# Antibody substitutions against the ribonuclease P protein component

Target, the ribonuclease P protein component: MGRLKAYETLKTTREFSFVYNYAKKWHYEGALVFYNQDSTNKVGFTASKKVGNAIKRNLAKRRLRAIFLEIQHTLDDGVYVFVAKEKIHHLSYDTLKKGILWSMKKMNCVKE

Starting antibody Fv, numbered sequentially along each chain: VH: QVQLVQSGAEVKKPGSSVKVSCKASGGSFDNYIVSWVRQAPGQGLEWMGSIFPIIDRTNYAQKFQGRVTITADESTSTAYMELSSLRSEDTAVYYCARQKNGYFDHWGQGTLVTVSS VL: DIQMTQSPSSVSASVGDRVTITCRASQGISIYVNWYQQKPGKAPKLLIYAANNLSSGVPSRFSGSGSGTDFTLTISSLQPEDFATYYCQQLLYRATFGQGTKVEIK

Modelled complex:
């Protein structure tokens, strides 16, 4: 899909460390969300150890990725990182999406 | 207000290990990166490493790679730093510090570790 | 890793003097430098973050400047409570501190 080419995936420990050190963050029930304003577009997905085993962690990351792919056109350029939290398993897709969008609004990274 | 309270002073023999604790109170623990910084007598500050407890991500200074292990227990809001194969040069005050927005905003009181034969 | 080199190692100054401390990074770090003050027997205290932002409660006689590799901490009019050791720090990936600058009464 052409939309996947709009964002590169964060890969290195250094890239994640910079985000964890300096990015704006928002605590939502389903995820910890980071945003750093930048001219390049990058996204990373990870999960809290409390989310569960590898299968549960991968499912949580895929759910966040699906939401991001759906909303990315409404977001400002920059670097985004999502950390799934344990309660993500108890949230419907629509509830999780609304919470993520609210988090983006609170961090002022939604296009005017 | 957030407080970081560290375990008490220790005297250790060369070749042994030490494990220093850092308990956070007055706020969420797993949302913050915790760093460990040491200071030998009369010397400057030396960063040893950090942990981001929510994802159990550690980051170690190259000098301490292989000798330091940093862990966290979210249920007790406590971070730990263990330094192995102690030498006299490891005599120092060891601080934990909470990281916020690219700087250390709160520091523990420090733990003196003395390594002597 | 990025090395932080402070200059001078110590400065002897009188109350009211202007004190300037410099810090050089071994590679470009944009504005991502912090300054800490430490008094004997105490943990460090944040003064400046992101090169030039004063931490809450820090007197306005402290200021920071610089970008890239060269950074400066300035105390415009030294006060008795400013006799301490000062450290610069970068925290892009693995944190490093400068070696410290001790400010002493003349």
């Amino acid at each position: 899909m052409g939309r996947l080419k709009a964002y590169e995936t964060l890969k290195t420990t250094r890239e994640f460390s910079f985000v964890y050190n300096y990015a704006k963050k928002w605590h939502y029930e389903g995820a910890l969300v980071f945003y750093n304003q930048d001219s390049t577009n990058k996204v990373g997905f990870t999960a809290s150890k409390k989310v569960g085993n590898a299968i549960k962690r991968n499912l949580a990351k895929r759910r966040l990725r699906a939401i991001f792919l759906e909303i990315q056109h409404t977001l400002d350029d920059g670097v985004y990182v999502f950390v799934a939290k344990e309660k993500i398993h108890h949230l419907s897709y629509d509830t999780l999406k609304k919470g993520i969008l609210w988090s983006m609004k609170k961090m002022n990274c939604v296009k005017e | 207000q957030v407080q970081l309270v560290q375990s008490g002073a220790e005297v250790k023999k060369p070749g042994s290990s030490v494990k220093v604790s850092c308990k956070a109170s007055g706020g969420s623990f797993d949302n913050y990166i915790v760093s460990w910084v040491r200071q030998a007598p009369g010397q400057g500050l030396e960063w040893m490493g950090s942990i981001f407890p929510i994802i159990d991500r550690t980051n170690y200074a190259q000098k301490f790679q292989g000798r330091v292990t940093i862990t966290a227990d979210e249920s007790t809001s406590t971070a730990y730093m263990e330094l192995s194969s102690l030498r006299s040069e490891d005599t120092a005050v060891y601080y934990c510090a909470r990281q916020k927005n690219g700087y250390f905003d709160h520091w523990g009181q420090g733990t003196l570790v003395t390594v002597s034969s | 890793d990025i090395q932080m080199t402070q200059s001078p190692s110590s400065v002897s100054a009188s109350v009211g003097d202007r004190v300037t401390i410099t810090c050089r990074a071994s590679q470009g770090i944009s504005i991502y430098v912090n300054w800490y003050q430490q008094k004997p027997g105490k943990a460090p205290k944040l003064l400046i973050y992101a090169a030039n932002n004063l931490s809450s409660g820090v007197p306005s006689r402290f200021s920071g400047s610089g970008s890239g590799t060269d950074f400066t901490l300035t105390i415009s009019s030294l006060q008795p409570e400013d006799f301490a050791t000062y450290y610069c720090q970068q925290l892009l990936y693995r944190a490093t501190f400068g070696q410290g600058t001790k400010v002493e009464i003349k």

Every structure, gain, loss and tie described here was computed rather than measured.

## 1. Light Leu92Pro

The light Leu92Pro variant was predicted to perform worse than the incumbent, initially the starting design. In CDR-L3, leucine had packed against target Phe18. Proline kept a backbone hydrogen bond to target Asn21 but lost that packing, and neighbouring light Leu91 lost its own bond to Asn21. Proline probably offered too little reach and flexibility.

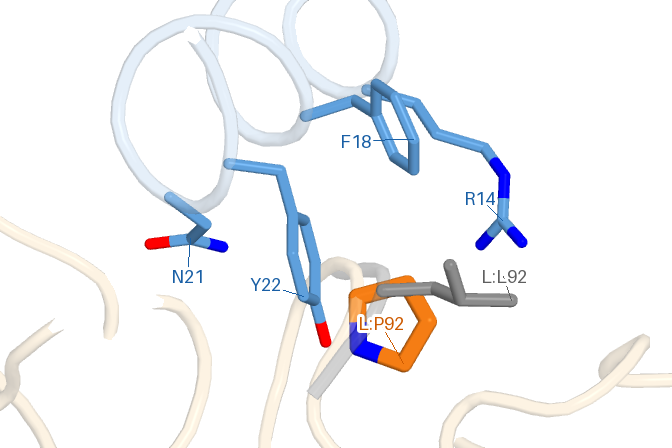
Light Leu92Pro, old side chain gray and new orange, with target Arg14, Phe18, Asn21 and Tyr22 in blue. In every panel, a dashed line is a polar contact in that particular model; a bond that most other predictions lack is treated as absent in the text.

## 2. Heavy Arg57Gly

For heavy Arg57Gly, computed binding was on par with the incumbent's. This CDR-H2 arginine had rested against target Tyr20, whereas glycine made no lasting contact. Heavy Ile33, Phe52 and Ile55 also covered Tyr20, which may have made the arginine dispensable.

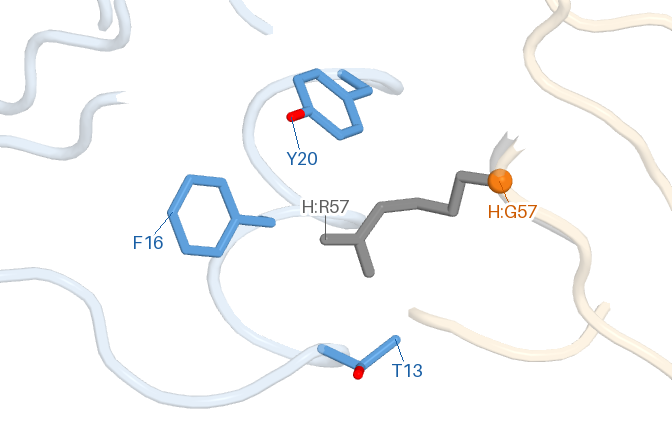
Heavy Arg57Gly with target Thr13, Phe16 and Tyr20.

## 3. Heavy Gly102His

With heavy Gly102His present, the binder's predicted hold loosened sharply. Histidine preserved this CDR-H3 position's backbone-to-backbone hydrogen bond with target Asn21 and added packing on Tyr22, so the contacts did not explain the drop. Perhaps the loop needed glycine's small size or backbone freedom.

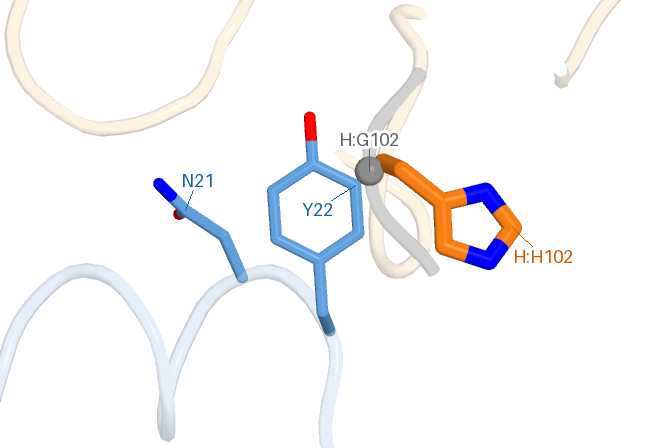
Heavy Gly102His with target Asn21 and Tyr22.

## 4. Heavy Asp56Gly

The heavy Asp56Gly variant performed about as well as the incumbent in the predictions. The CDR-H2 aspartate had lain against target Lys49, which glycine only grazed. Despite the complementary charges, that pairing apparently contributed little.

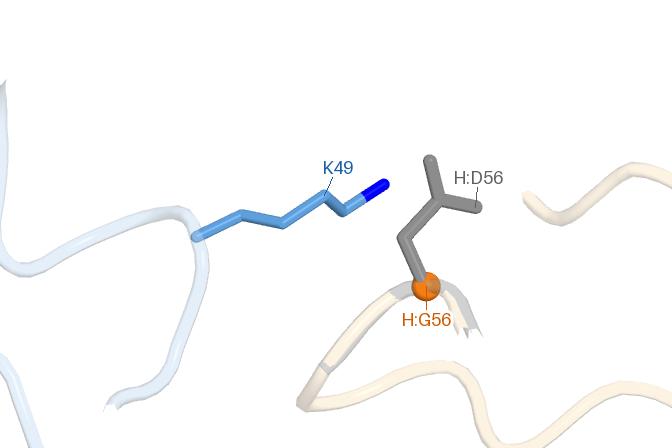
Heavy Asp56Gly with target Lys49.

## 5. Light Leu91Trp

Modelled binding for light Leu91Trp was weaker than the incumbent's. Tryptophan retained this CDR-L3 position's backbone hydrogen bonds to target Asn21 and Tyr22, and added packing on Asn21. However, light Leu92 lost its bond to Asn21, and heavy Gln99 switched to that residue's backbone. The bulky ring seemed to disturb the surrounding network.

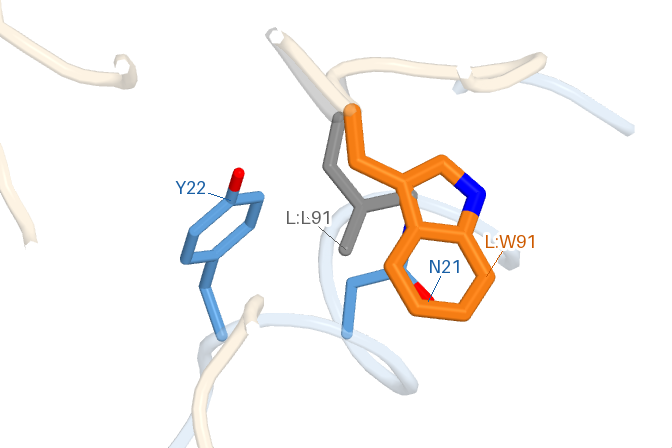
Light Leu91Trp with target Asn21 and Tyr22.

## 6. Heavy Ser28Asn and Asn31Tyr

With heavy Ser28Asn and Asn31Tyr in CDR-H1, the predicted hold tightened, and this design became the incumbent. Position 28 made no sustained contact before or after. Tyr31 kept the backbone hydrogen bond to target Lys25 and the packing on His27. It gave up asparagine's hydrogen bond to His27 but reached target Lys85, adding both packing and a hydrogen bond.

A long aromatic side chain with a hydroxyl can meet both a lysine's hydrocarbon stem and its polar tip. That suggested a role for Tyr31, although neither substitution was tested alone.

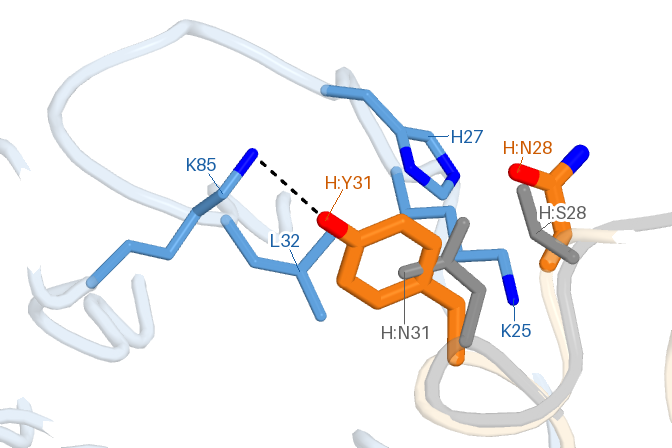
Heavy Ser28Asn and Asn31Tyr with target Lys25, His27, Leu32 and Lys85.

## 7. Heavy Asn101Glu

Against the target, heavy Asn101Glu was predicted to match the incumbent. The CDR-H3 asparagine had only brushed target Asn21 and Tyr22. Glutamate extended that faint contact to Ala23 and Lys24 but formed no salt bridge, so a nearby opposite charge was apparently not enough.

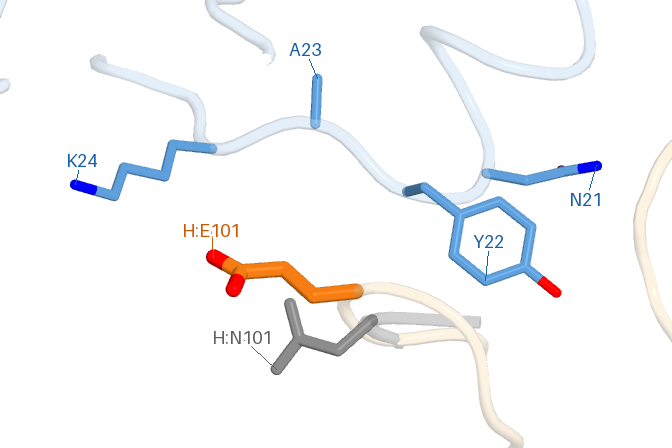
Heavy Asn101Glu with target Asn21, Tyr22, Ala23 and Lys24.

## 8. Light Tyr32Trp

Computed binding for light Tyr32Trp was level with the incumbent's. Both CDR-L1 side chains packed against target Phe18 and Tyr22. This aromatic patch seemed to accept either ring without rewarding the larger one.

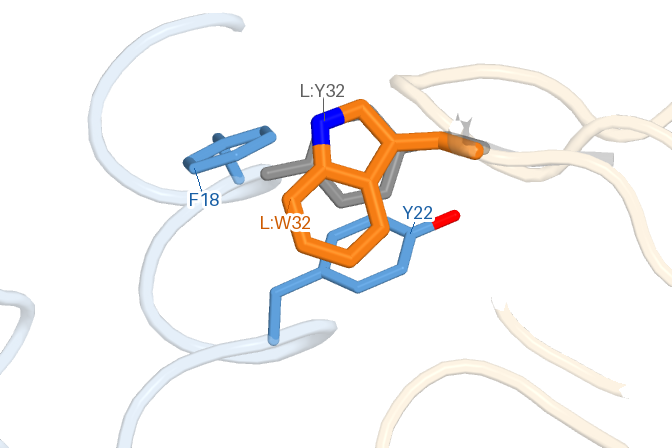
Light Tyr32Trp with target Phe18 and Tyr22.

## 9. Heavy Gln99His

With heavy Gln99His, the predicted hold stayed about the same. Histidine, which can also donate or accept hydrogen bonds, took over the CDR-H3 glutamine's bond to target Asn21. Nearby, light Leu91 gained packing on Asn21 while light Leu92 lost its bond to it.

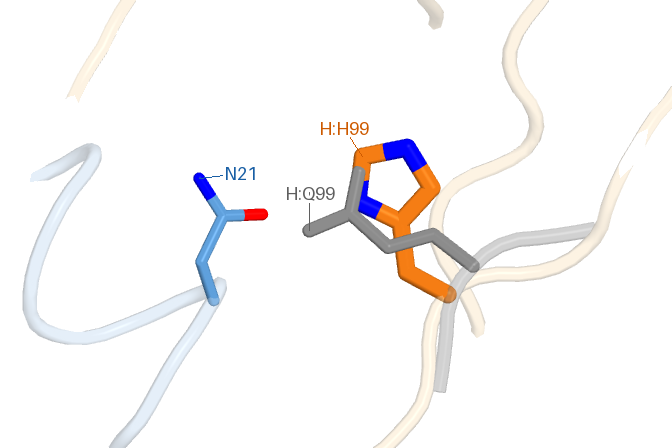
Heavy Gln99His with target Asn21.

## 10. Light Tyr32Phe and Leu91Phe

The variant combining light Tyr32Phe and Leu91Phe was predicted to perform far worse than the incumbent. The original residues had engaged target Phe18, Asn21 and Tyr22, but the variant could not be docked reliably, leaving its contacts unknown. Crowding at 91 would fit step 5, though losing the hydroxyl at 32 might also have mattered.

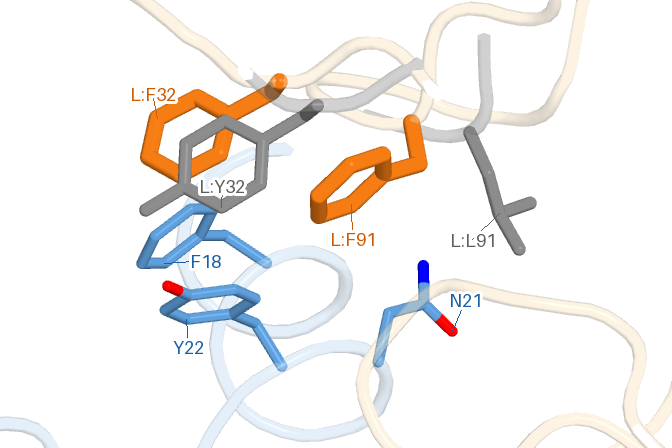
Light Tyr32Phe and Leu91Phe with target Phe18, Asn21 and Tyr22.

## 11. Heavy Phe52Asp and Asp56Tyr

Modelled binding with heavy Phe52Asp and Asp56Tyr was much weaker than the incumbent's. Position 52 exchanged packing on target Tyr20 and Phe34 for a salt bridge to Lys25. Position 56 gave up the salt bridge it had by then formed with target Lys49 and leaned on Lys50 instead. Heavy Tyr31 also lost target Lys85. Putting a charge against an aromatic surface was plausibly costly, but the two effects were not separated.

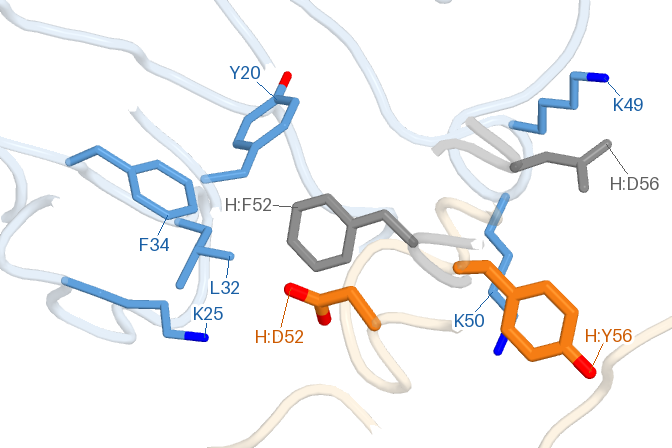
Heavy Phe52Asp and Asp56Tyr with target Tyr20, Lys25, Leu32, Phe34, Lys49 and Lys50.

## 12. Heavy Asn101His

With heavy Asn101His, the predicted hold was essentially unchanged. Like glutamate earlier, histidine merely skimmed target Asn21 through Lys24, suggesting a tolerant position at the interface's edge.

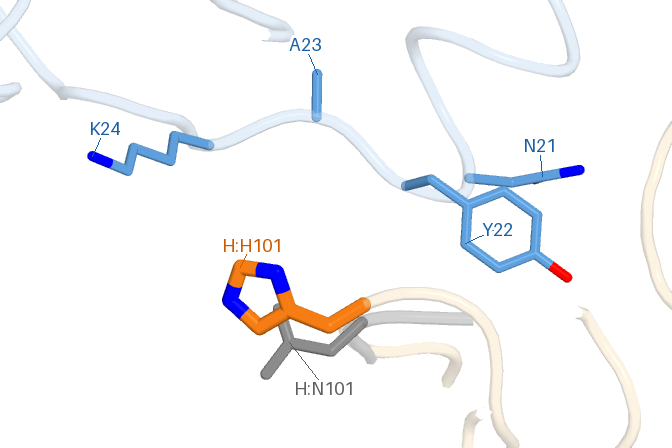
Heavy Asn101His with target Asn21, Tyr22, Ala23 and Lys24.

## 13. Heavy Phe52Ile

Heavy Phe52Ile was predicted to perform far worse than the incumbent. Isoleucine still packed on target Tyr20 but no longer on Phe34. Heavy Tyr31 gained target Leu32 while losing its hydrogen bonds to Lys25 and Lys85. Isoleucine branches next to the backbone, and that shape may have unsettled the neighbouring loop's fit.

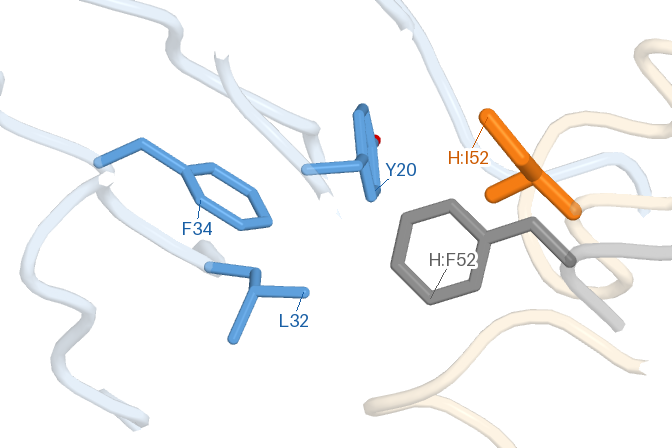
Heavy Phe52Ile with target Tyr20, Leu32 and Phe34.

## 14. Heavy Tyr31Pro and Phe52Val

Computed binding with heavy Tyr31Pro and Phe52Val was much weaker than the incumbent's. Proline kept the packing on target His27 but lost Lys25 and Lys85. Valine, branched like isoleucine, kept target Tyr20 but lost Phe34, and heavy Arg57 let go of target Thr13 and Tyr20. Either substitution could have driven the decline.

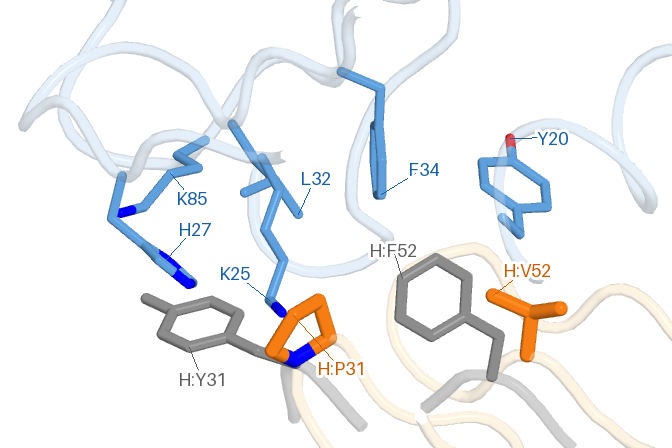
Heavy Tyr31Pro and Phe52Val with target Tyr20, Lys25, His27, Leu32, Phe34 and Lys85.

## 15. Heavy Ile54Leu and light Tyr32Trp

With heavy Ile54Leu and light Tyr32Trp, the predicted hold remained comparable to the incumbent's. In CDR-H2, leucine kept the packing on target Ser48 and Val83 and the backbone bond to Lys49, adding Leu32 but dropping a backbone bond to Ser48. Tryptophan again covered target Phe18 and Tyr22. Both sites seemed to tolerate conservative replacements.

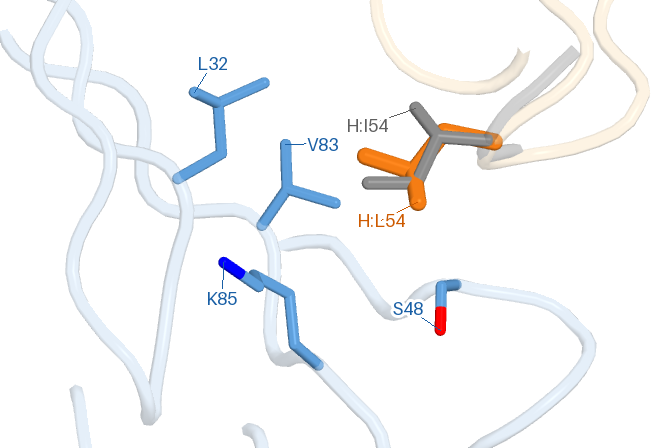
Heavy Ile54Leu with target Leu32, Ser48, Val83 and Lys85.

## 16. Heavy Phe52Leu

Heavy Phe52Leu was predicted to outperform the incumbent, and replaced it. Leucine kept target Tyr20 and lost Phe34, just as isoleucine had, so losing Phe34 could not by itself explain the earlier declines. This time heavy Tyr31 retained its hydrogen bond to target Lys85, and both it and heavy Ile54 gained packing on target Leu32. Leucine branches farther from the backbone, which may have let its neighbours settle more favorably, despite a lost salt bridge between heavy Asp30 and target Lys50.

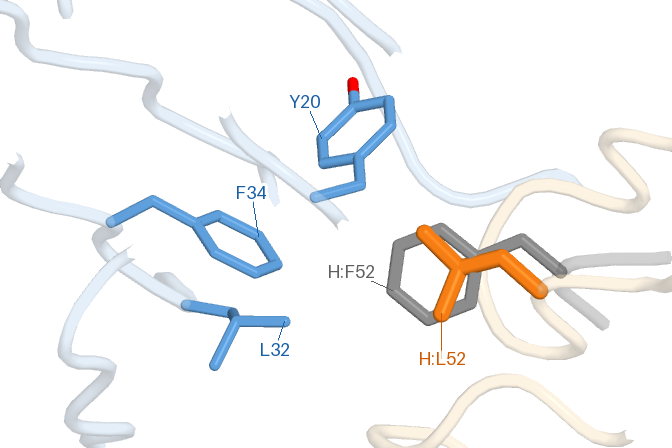
Heavy Phe52Leu with target Tyr20, Leu32 and Phe34.

## What this target wants from a binder

The best design carried heavy Ser28Asn, Asn31Tyr and Phe52Leu, and was predicted to bind better than the start, with a confidently modelled interface.

Final sequence: VH: QVQLVQSGAEVKKPGSSVKVSCKASGGNFDYYIVSWVRQAPGQGLEWMGSILPIIDRTNYAQKFQGRVTITADESTSTAYMELSSLRSEDTAVYYCARQKNGYFDHWGQGTLVTVSS VL: DIQMTQSPSSVSASVGDRVTITCRASQGISIYVNWYQQKPGKAPKLLIYAANNLSSGVPSRFSGSGSGTDFTLTISSLQPEDFATYYCQQLLYRATFGQGTKVEIK

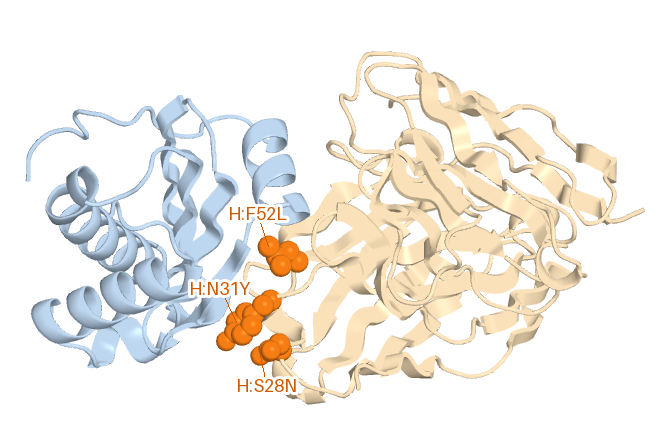
The final complex, target pale blue and binder pale orange, with side chains that differ from the start as orange spheres.

The predictions favored hydrophobic cover for the target helix bearing Phe18, Tyr20 and Tyr22: leucine at heavy 52 beside Ile33 and Ile55, leucine at light 92, and tyrosine or tryptophan at light 32. Around target Asn21, they favored glycine at heavy 102, leucine at light 91, and glutamine or histidine at heavy 99. Toward the target's strands, the preferred design placed heavy Tyr31 against His27, Leu32 and Lys85, with isoleucine or leucine acceptable at heavy 54.

Heavy 56 and 57 each tolerated glycine, and heavy 101 accepted both polar replacements. The predictions argued against histidine at heavy 102, proline at light 92, tryptophan at light 91 and isoleucine at heavy 52. Phenylalanine at light 91, proline at heavy 31, and valine or aspartate at heavy 52 were also suspect, though each was seen only in a paired substitution.